# Side chain by side chain: a minibinder for a Corynebacterium regulator

The target is an HTH-type transcriptional regulator from Corynebacterium vitaeruminis.

Target sequence: MMETQTTPTNRHPNPATVTDSPLPAAFSFNEQDEALPLQDLLGLFHALDSQIRIHIIDLLSQRDHYVFELVEILGSSQPLVSQHLRVLKNSGLIDSSRVGRQVTYRLAQPEVLPLIATARNILRSINEQRKEV

Starting minibinder: MTLKEFEEKLAGINLKEASEEEMKEVIQLFFDAVDKDGEDPEKAAEIFEESLAKGGVSAEKKQEFYDVMPEMVFKPDNQ

The predicted pose of the binder on its target:
């Protein structure tokens, strides 16, 4: 696991100092950013809104797979797996190649992995707040 | 296309003797049903599987459908 070491900061969170933190630039949903329309962002999240598709992404993060391997591992029917592969491919997250008469899939956008990891960190924070009853 | 329309269209095709072109048509109907009314891809997949069984499709012919299906997802330029 590669770890980026950040300088540990001892903070009293202060609204006046928040602007100096390493927060990303202001996130905005406006039409002036037409290079990345909101509808395309929603399509990306739709592609991730499936337990099977997250599992496929995890498998492809480890190595490329033939369709038959995914069918066997997932324990799902081939039409269902093929439908999920089509959704992921149409979103641009995975790609395919021919090997003889077989088709393999690969993870085309590995940056989806830190996205999912960040989402899990958010869930951990939410769950820690809920434990404080 | 609705799942009912998909099922009706499959009932009109001689699945056990489908040519490669007819198999591609059936698979495209499946994807169209999922894309358009895609609320229940599991049900669409069940209809596909049940239609093959009701059509008397042999294990070998069923494998032919399954061999064609990944190639249709593969289409590099999508036309």
């Amino acid at each position: 696991m590669m770890e980026t070491q950040t300088t540990p900061t001892n903070r009293h969170p202060n609204p006046a100092t928040v602007t100096d933190s390493p927060l990303p630039a202001a996130f905005s949903f406006n039409e002036q950013d037409e290079a990345l329309p909101l509808q395309d962002l929603l399509g990306l999240f739709h592609a991730l809104d499936s337990q099977i598709r997250i599992h496929i992404i995890d498998l492809l993060s480890q190595r490329d797979h033939y369709v038959f391997e995914l069918v066997e591992i997932l324990g799902s029917s081939q039409p269902l797996v093929s439908q999920h592969l089509r959704v992921l491919k149409n979103s641009g997250l995975i790609d395919s190649s021919r090997v003889g008469r077989q088709v393999t899939y690969r993870l085309a956008q590995p940056e989806v992995l830190p996205l999912i990891a960040t989402a899990r960190n958010i869930l951990r924070s939410i769950n820690e707040q809920r434990k404080e009853v | 296309m609705t799942l009912k329309e998909f099922e009706e269209k499959l009932a009109g095709i001689n699945l056990k003797e489908a040519s490669e072109e007819e198999m591609k048509e059936v698979i495209q109907l499946f994807f169209d049903a999922v894309d358009k009314d895609g609320e229940d891809p599991e049900k669409a997949a069940e209809i596909f599987e049940e239609s093959l069984a009701k059509g008397g499709v042999s294990a070998e012919k069923k494998q032919e459908f399954y061999d064609v299906m990944p190639e249709m997802v593969f289409k590099p330029d999508n036309q």

Every structure here is computed, and every gain or loss in binding reflects a prediction for that mutant's interface, not a measurement.

## Aromatic residues facing the target's Pro79 and Arg86

Predicted affinity is compromised by F31M. In the starting design, Phe31 on the binder's second helix lies against the target's Ser82 and Arg86. With methionine there, the binder has no reliably predicted placement. A flexible chain may be a poor substitute for a flat ring, which can lie along an arginine side chain.

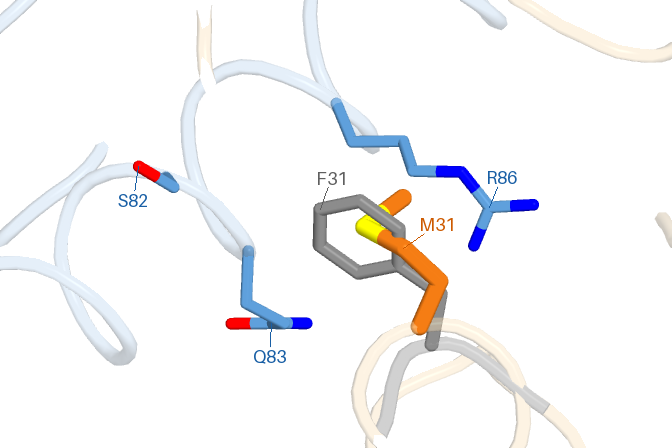
F31M laid onto the earlier design's pose near the target's Ser82, Gln83 and Arg86, with the old side chain gray, the new one orange and target residues blue. Here and below, any dashes link polar atoms that lie close in one sampled model; the text follows the consensus of the predictions, so the two can differ.

Next door, F30Y comes out as a neutral change in predicted binding. The binder's Phe30 rests on the target's Pro79 and Gln83. Tyrosine keeps those contacts and adds a hydrogen bond to the backbone of Pro79. That bond may only repay the cost of taking a hydroxyl out of water, and Phe30 stays.

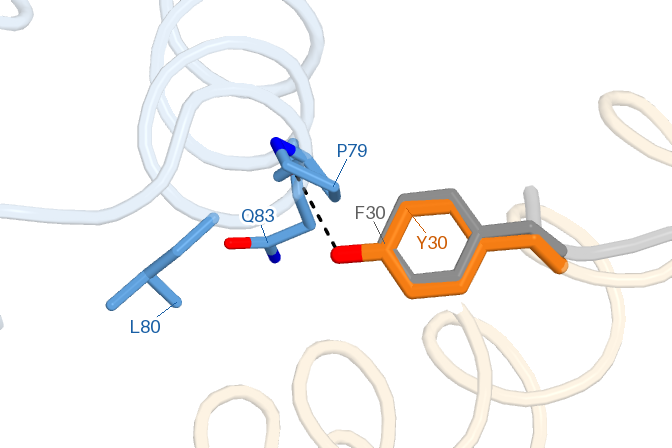
F30Y beside the target's Pro79, Leu80 and Gln83.

It seems that Y66L is unfavorable to modelled binding. Tyr66, on the binder's fourth helix, covers the target's Gln78 and Pro79, and its backbone hydrogen-bonds to Gln78. Leucine preserves the links to Gln78 but no longer reaches Pro79. The binder's Phe30 and Phe74 also slip off the target's Gln83 and Arg98, respectively, so the larger ring may help seat the whole binder.

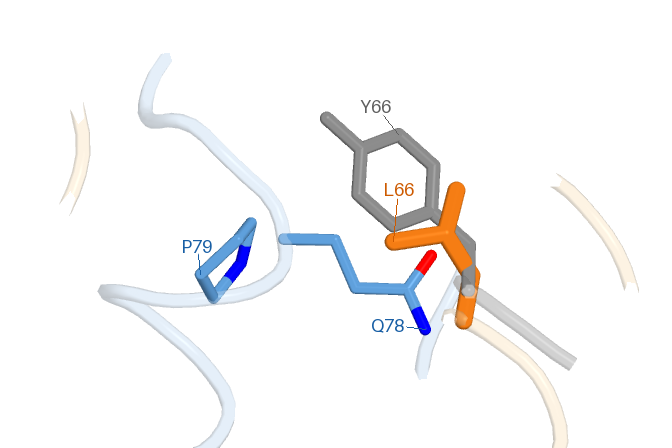
Y66L with the target's Gln78 and Pro79.

## The end of helix 4 and the target's strands

Judged against the running best, still the starting design, the K75R mutant's predicted hold is neither firmer nor looser. Position 75 lies in the loop after the binder's fourth helix, where neither positively charged side chain makes a lasting contact with the target. Nearby, the binder's Val73 and Phe74 settle against the target's Lys89, while Phe74 leaves Ser97 and Arg98. The change is not kept.

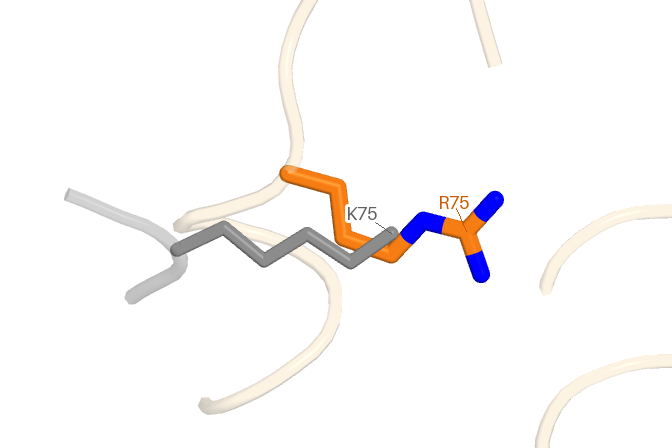
K75R, with no target residue near enough to be drawn.

Computed affinity is essentially unaltered by E71I. The binder's Glu71 only grazes the target's Arg98, whereas isoleucine leans against it. Trading a marginal contact between opposite charges for a nonpolar one appears to be an even exchange in this pose, and the glutamate remains.

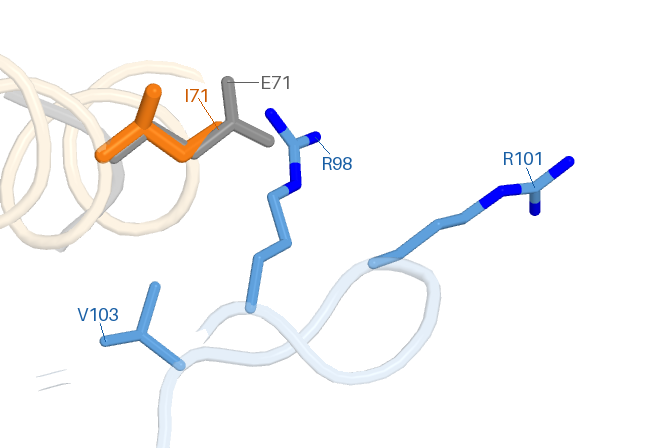
E71I near the target's Arg98, Arg101 and Val103.

F74Y amounts to a neutral change in the prediction. The binder's Phe74 lies across the target's strand residues Ser96, Ser97, Arg98 and Val103, with its backbone hydrogen-bonded to Lys89. Tyrosine reproduces all of this, suggesting that the ring does the work and the hydroxyl is merely tolerated. Phe74 is retained.

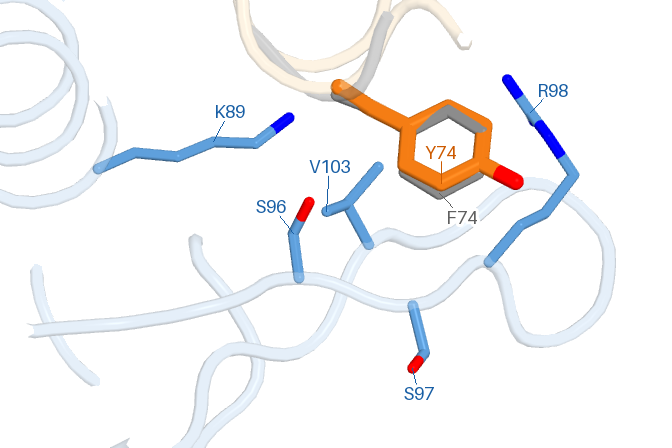
F74Y among the target's Lys89, Ser96, Ser97, Arg98 and Val103.

## Along the target's helix

Placed in the running best, E42M looks unfavorable to predicted binding. Glu42, on the binder's third helix, touches the target's Leu80, so a greasier side chain might seem a natural match. Yet the mutant yields no trustworthy arrangement of the complex. The original contact does not explain why.

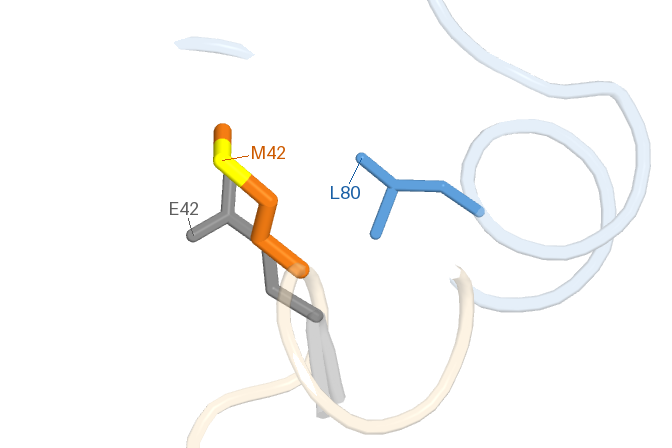
E42M beside the target's Leu80.

The M69D mutant's modelled hold is far looser than that of the running best. Met69, on the binder's fourth helix, nestles against the target's Pro79 and Ser82, and with aspartate the binder's position becomes uncertain. The likely problem is that a short, charged side chain both removes nonpolar surface and puts a charge where water has limited access.

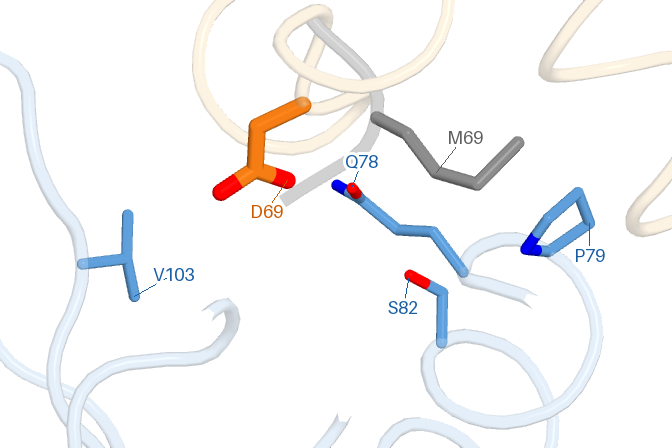
M69D laid onto the earlier design's pose, with the target's Gln78, Pro79, Ser82 and Val103.

F31L lowers the predicted affinity. Leucine keeps the binder's contact with the target's Arg86 but gives up the one with Ser82. Farther off, the binder's Pro70 parts from the target's Val67, and its Val73 from Tyr105. Together with the methionine result, this suggests that position 31 needs the size or flatness of a ring as well as hydrophobicity.

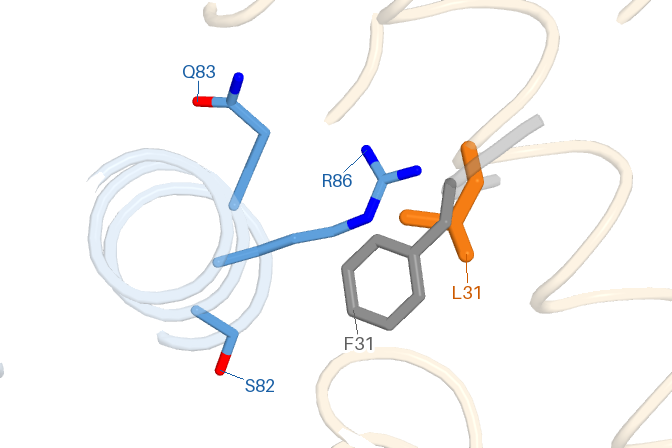
F31L near the target's Ser82, Gln83 and Arg86.

## Around the target's Arg86

K75W is a predicted improvement. Where the binder's Lys75 has no persistent partner, Trp75 hydrogen-bonds through its backbone to the target's Arg86. The backbones of the binder's Met72 and Val73 now bond to Arg86 too, and that of Pro70 to the target's Tyr105. In exchange, Val73 loses its packing against Tyr105, and the binder's Phe74 leaves the target's Ser97 and Arg98.

The tryptophan ring itself makes no lasting contact with the target. Its effect is probably indirect, favoring a local shape that offers backbone carbonyls to Arg86, which arginine at position 75 does not achieve. This mutant becomes the running best.

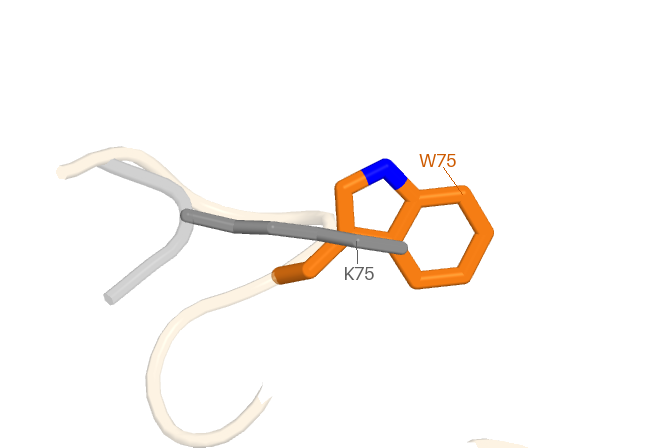
K75W, with no target residue close enough to appear.

Added to that design, D35E appears favorable to computed binding. Asp35, on the binder's second helix, already forms a salt bridge with the target's Arg86. Glutamate, longer by a methylene group, keeps the bridge and also rests against Arg86 and Val87.

The surroundings adjust: the binder's Phe31 moves from the target's Ser82 to Gln83, its Pro41 eases away from Gln83, and its Tyr66 loses the backbone bond to Gln78. The extra reach plausibly lets the same charge come with a closer fit. The running best now carries D35E+K75W.

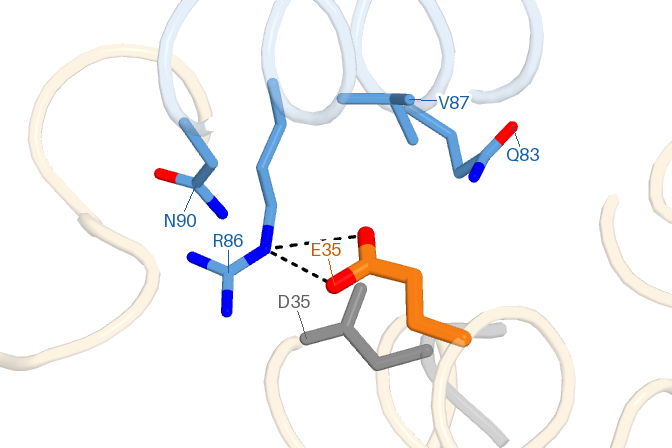
D35E with the target's Gln83, Arg86, Val87 and Asn90.

## The binder's third helix

Against this running best, the P41S mutant's hold is predicted to be much looser. Proline and serine alike only brush the target's Leu80, Gln83 and His84, and the mutant even gains contacts elsewhere, including the binder's Phe31 with the target's Ser82. The contacts therefore do not account for the loss. One possibility is that the rigid proline sets the start of the binder's third helix.

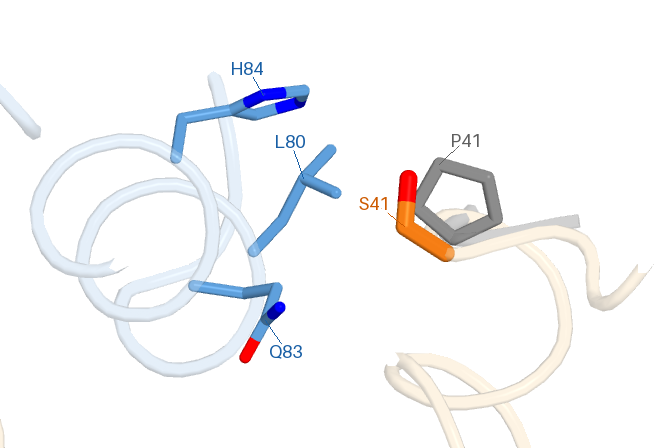
P41S near the target's Leu80, Gln83 and His84.

Predicted affinity is severely compromised by F48S. The binder's Phe48 sits against the target's Pro79, which serine hardly reaches. A restored backbone bond from the binder's Tyr66 to the target's Gln78, and packing between the binder's Val73 and the target's Arg86, do not compensate. Shrinking this side chain probably leaves a gap in the nonpolar surface around Pro79, and may loosen the binder's own core.

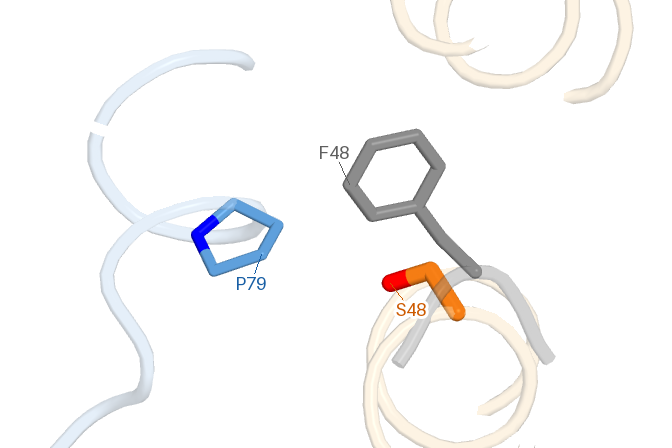
F48S beside the target's Pro79.

## Partners of the target's Arg98, Arg86 and Pro79

In the current running best, E71I is a predicted setback. The binder's Glu71 now forms a salt bridge with the target's Arg98, while isoleucine finds no stable partner. Gains elsewhere, such as the binder's Val73 meeting the target's Arg86 and Tyr105, fall short of offsetting this. The same change is neutral in the starting design, presumably because there is no salt bridge to lose there. What a residue is worth depends on the pose around it.

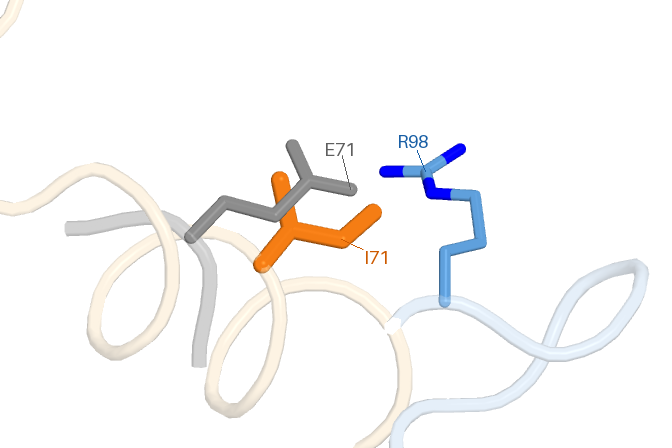
E71I with the target's Arg98.

F31L, tried in this newer background, again seems unfavorable to modelled binding. The binder's Phe31 now spans the target's Gln83 and Arg86. Leucine holds on to Arg86 alone, and the binder shifts on the target. In both backgrounds, the ring bridges from Arg86 to a neighbor on the target's helix that leucine misses.

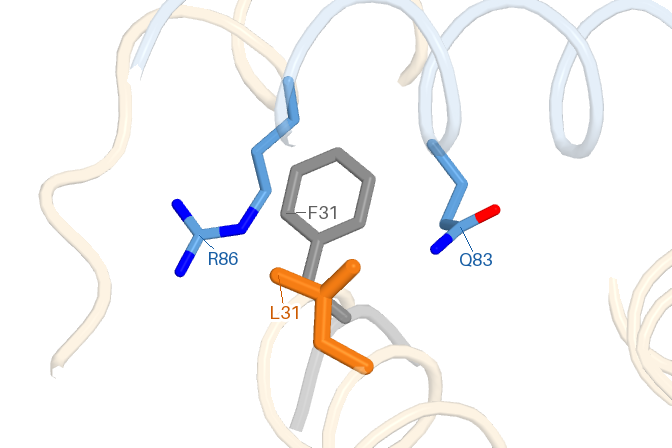
F31L beside the target's Gln83 and Arg86.

With F48L, the computed grip is about as firm as that of the running best. Leucine maintains the contact with the target's Pro79, and the binder's Ala45 joins in. Set beside the serine result, this implies that position 48 needs nonpolar bulk but not necessarily an aromatic ring. With no clear gain, Phe48 stays.

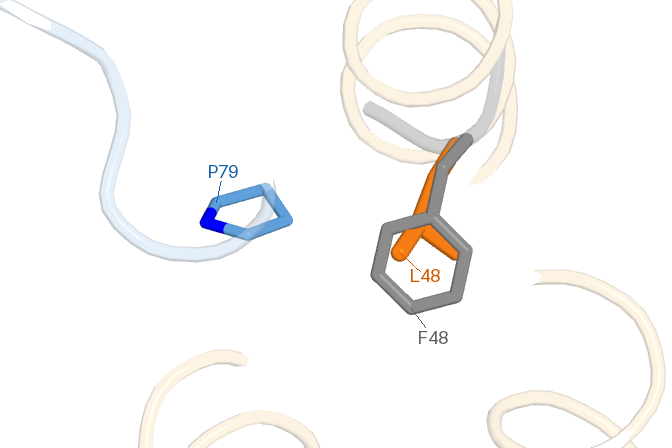
F48L against the target's Pro79.

## Positions 70 and 35 in the binder's helices

Predicted affinity improves with P70Q. In the running best, Pro70 on the binder's fourth helix touches the target's Val103, whereas glutamine reaches Val67 instead. The binder's Val73 also gains packing against the target's Arg86 and Tyr105, plus a backbone hydrogen bond to Lys89. Proline lacks the amide hydrogen that helices normally use, so replacing it may let this stretch settle more comfortably, although the longer side chain could also contribute. P70Q joins the running best.

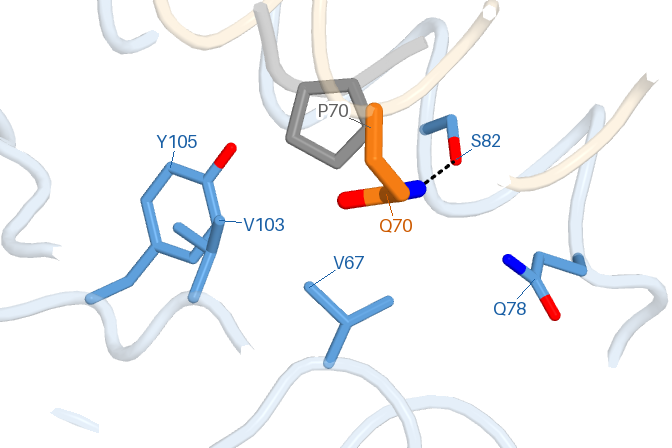
P70Q among the target's Val67, Gln78, Ser82, Val103 and Tyr105.

E35R is a setback for predicted binding. The binder's Glu35 pairs with the target's Arg86 and lies against Val87, while arginine instead brings a positive charge close to Arg86. The binder's Pro41 also loses touch with the target's His84, and its Val73 with Tyr105. Repulsion in place of a salt bridge is the likely cause, so length seems to help here only with a complementary charge. Glu35 is kept.

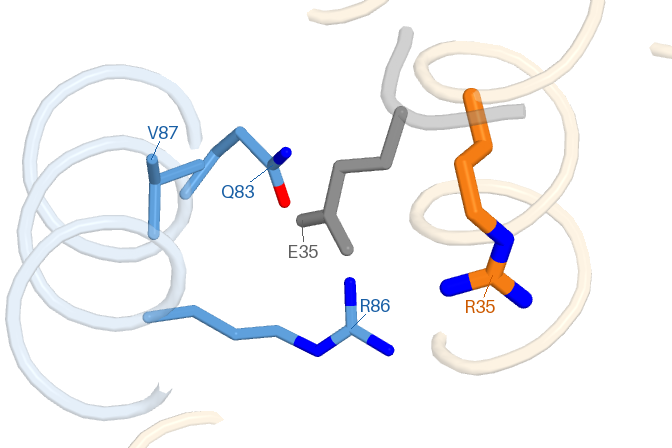
E35R near the target's Gln83, Arg86 and Val87.

## What this target wants from a binder

The best design overall is D35E+P70Q+K75W. It is predicted to bind far better than the starting design, with a confidently modelled interface.

Final sequence: MTLKEFEEKLAGINLKEASEEEMKEVIQLFFDAVEKDGEDPEKAAEIFEESLAKGGVSAEKKQEFYDVMQEMVFWPDNQ

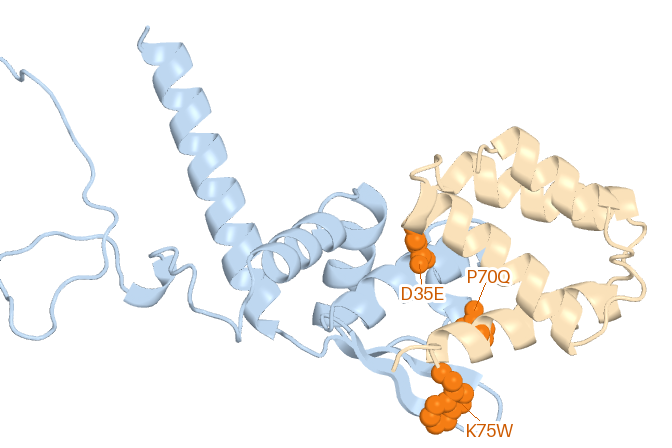
The whole final complex, with the target pale blue, the binder pale orange and the side chains that differ from the start as orange spheres.

The predictions favor a nonpolar cradle around the target's Pro79, built from binder positions 30, 48, 66 and 69. Phenylalanine or tyrosine serves at 30, and phenylalanine or leucine at 48. Tyrosine is preferred over leucine at 66, and methionine strongly over aspartate at 69.

The target's Arg86 is best met by phenylalanine at binder position 31 and glutamate at 35, with tryptophan at 75 apparently helping through the nearby backbone. Toward the target's strands, the predictions favor glutamine at binder position 70, glutamate at 71 to pair with Arg98, and an aromatic ring at 74. The binder's Val73, never varied, lies between the target's helix and Tyr105.

The computed losses warn against small polar or charged side chains at binder positions 48 and 69, giving up the ring at 31 or 66, removing an established salt bridge, and placing a positive charge at 35. They also favor keeping the binder's Pro41 and Glu42, even though their contacts do not reveal why.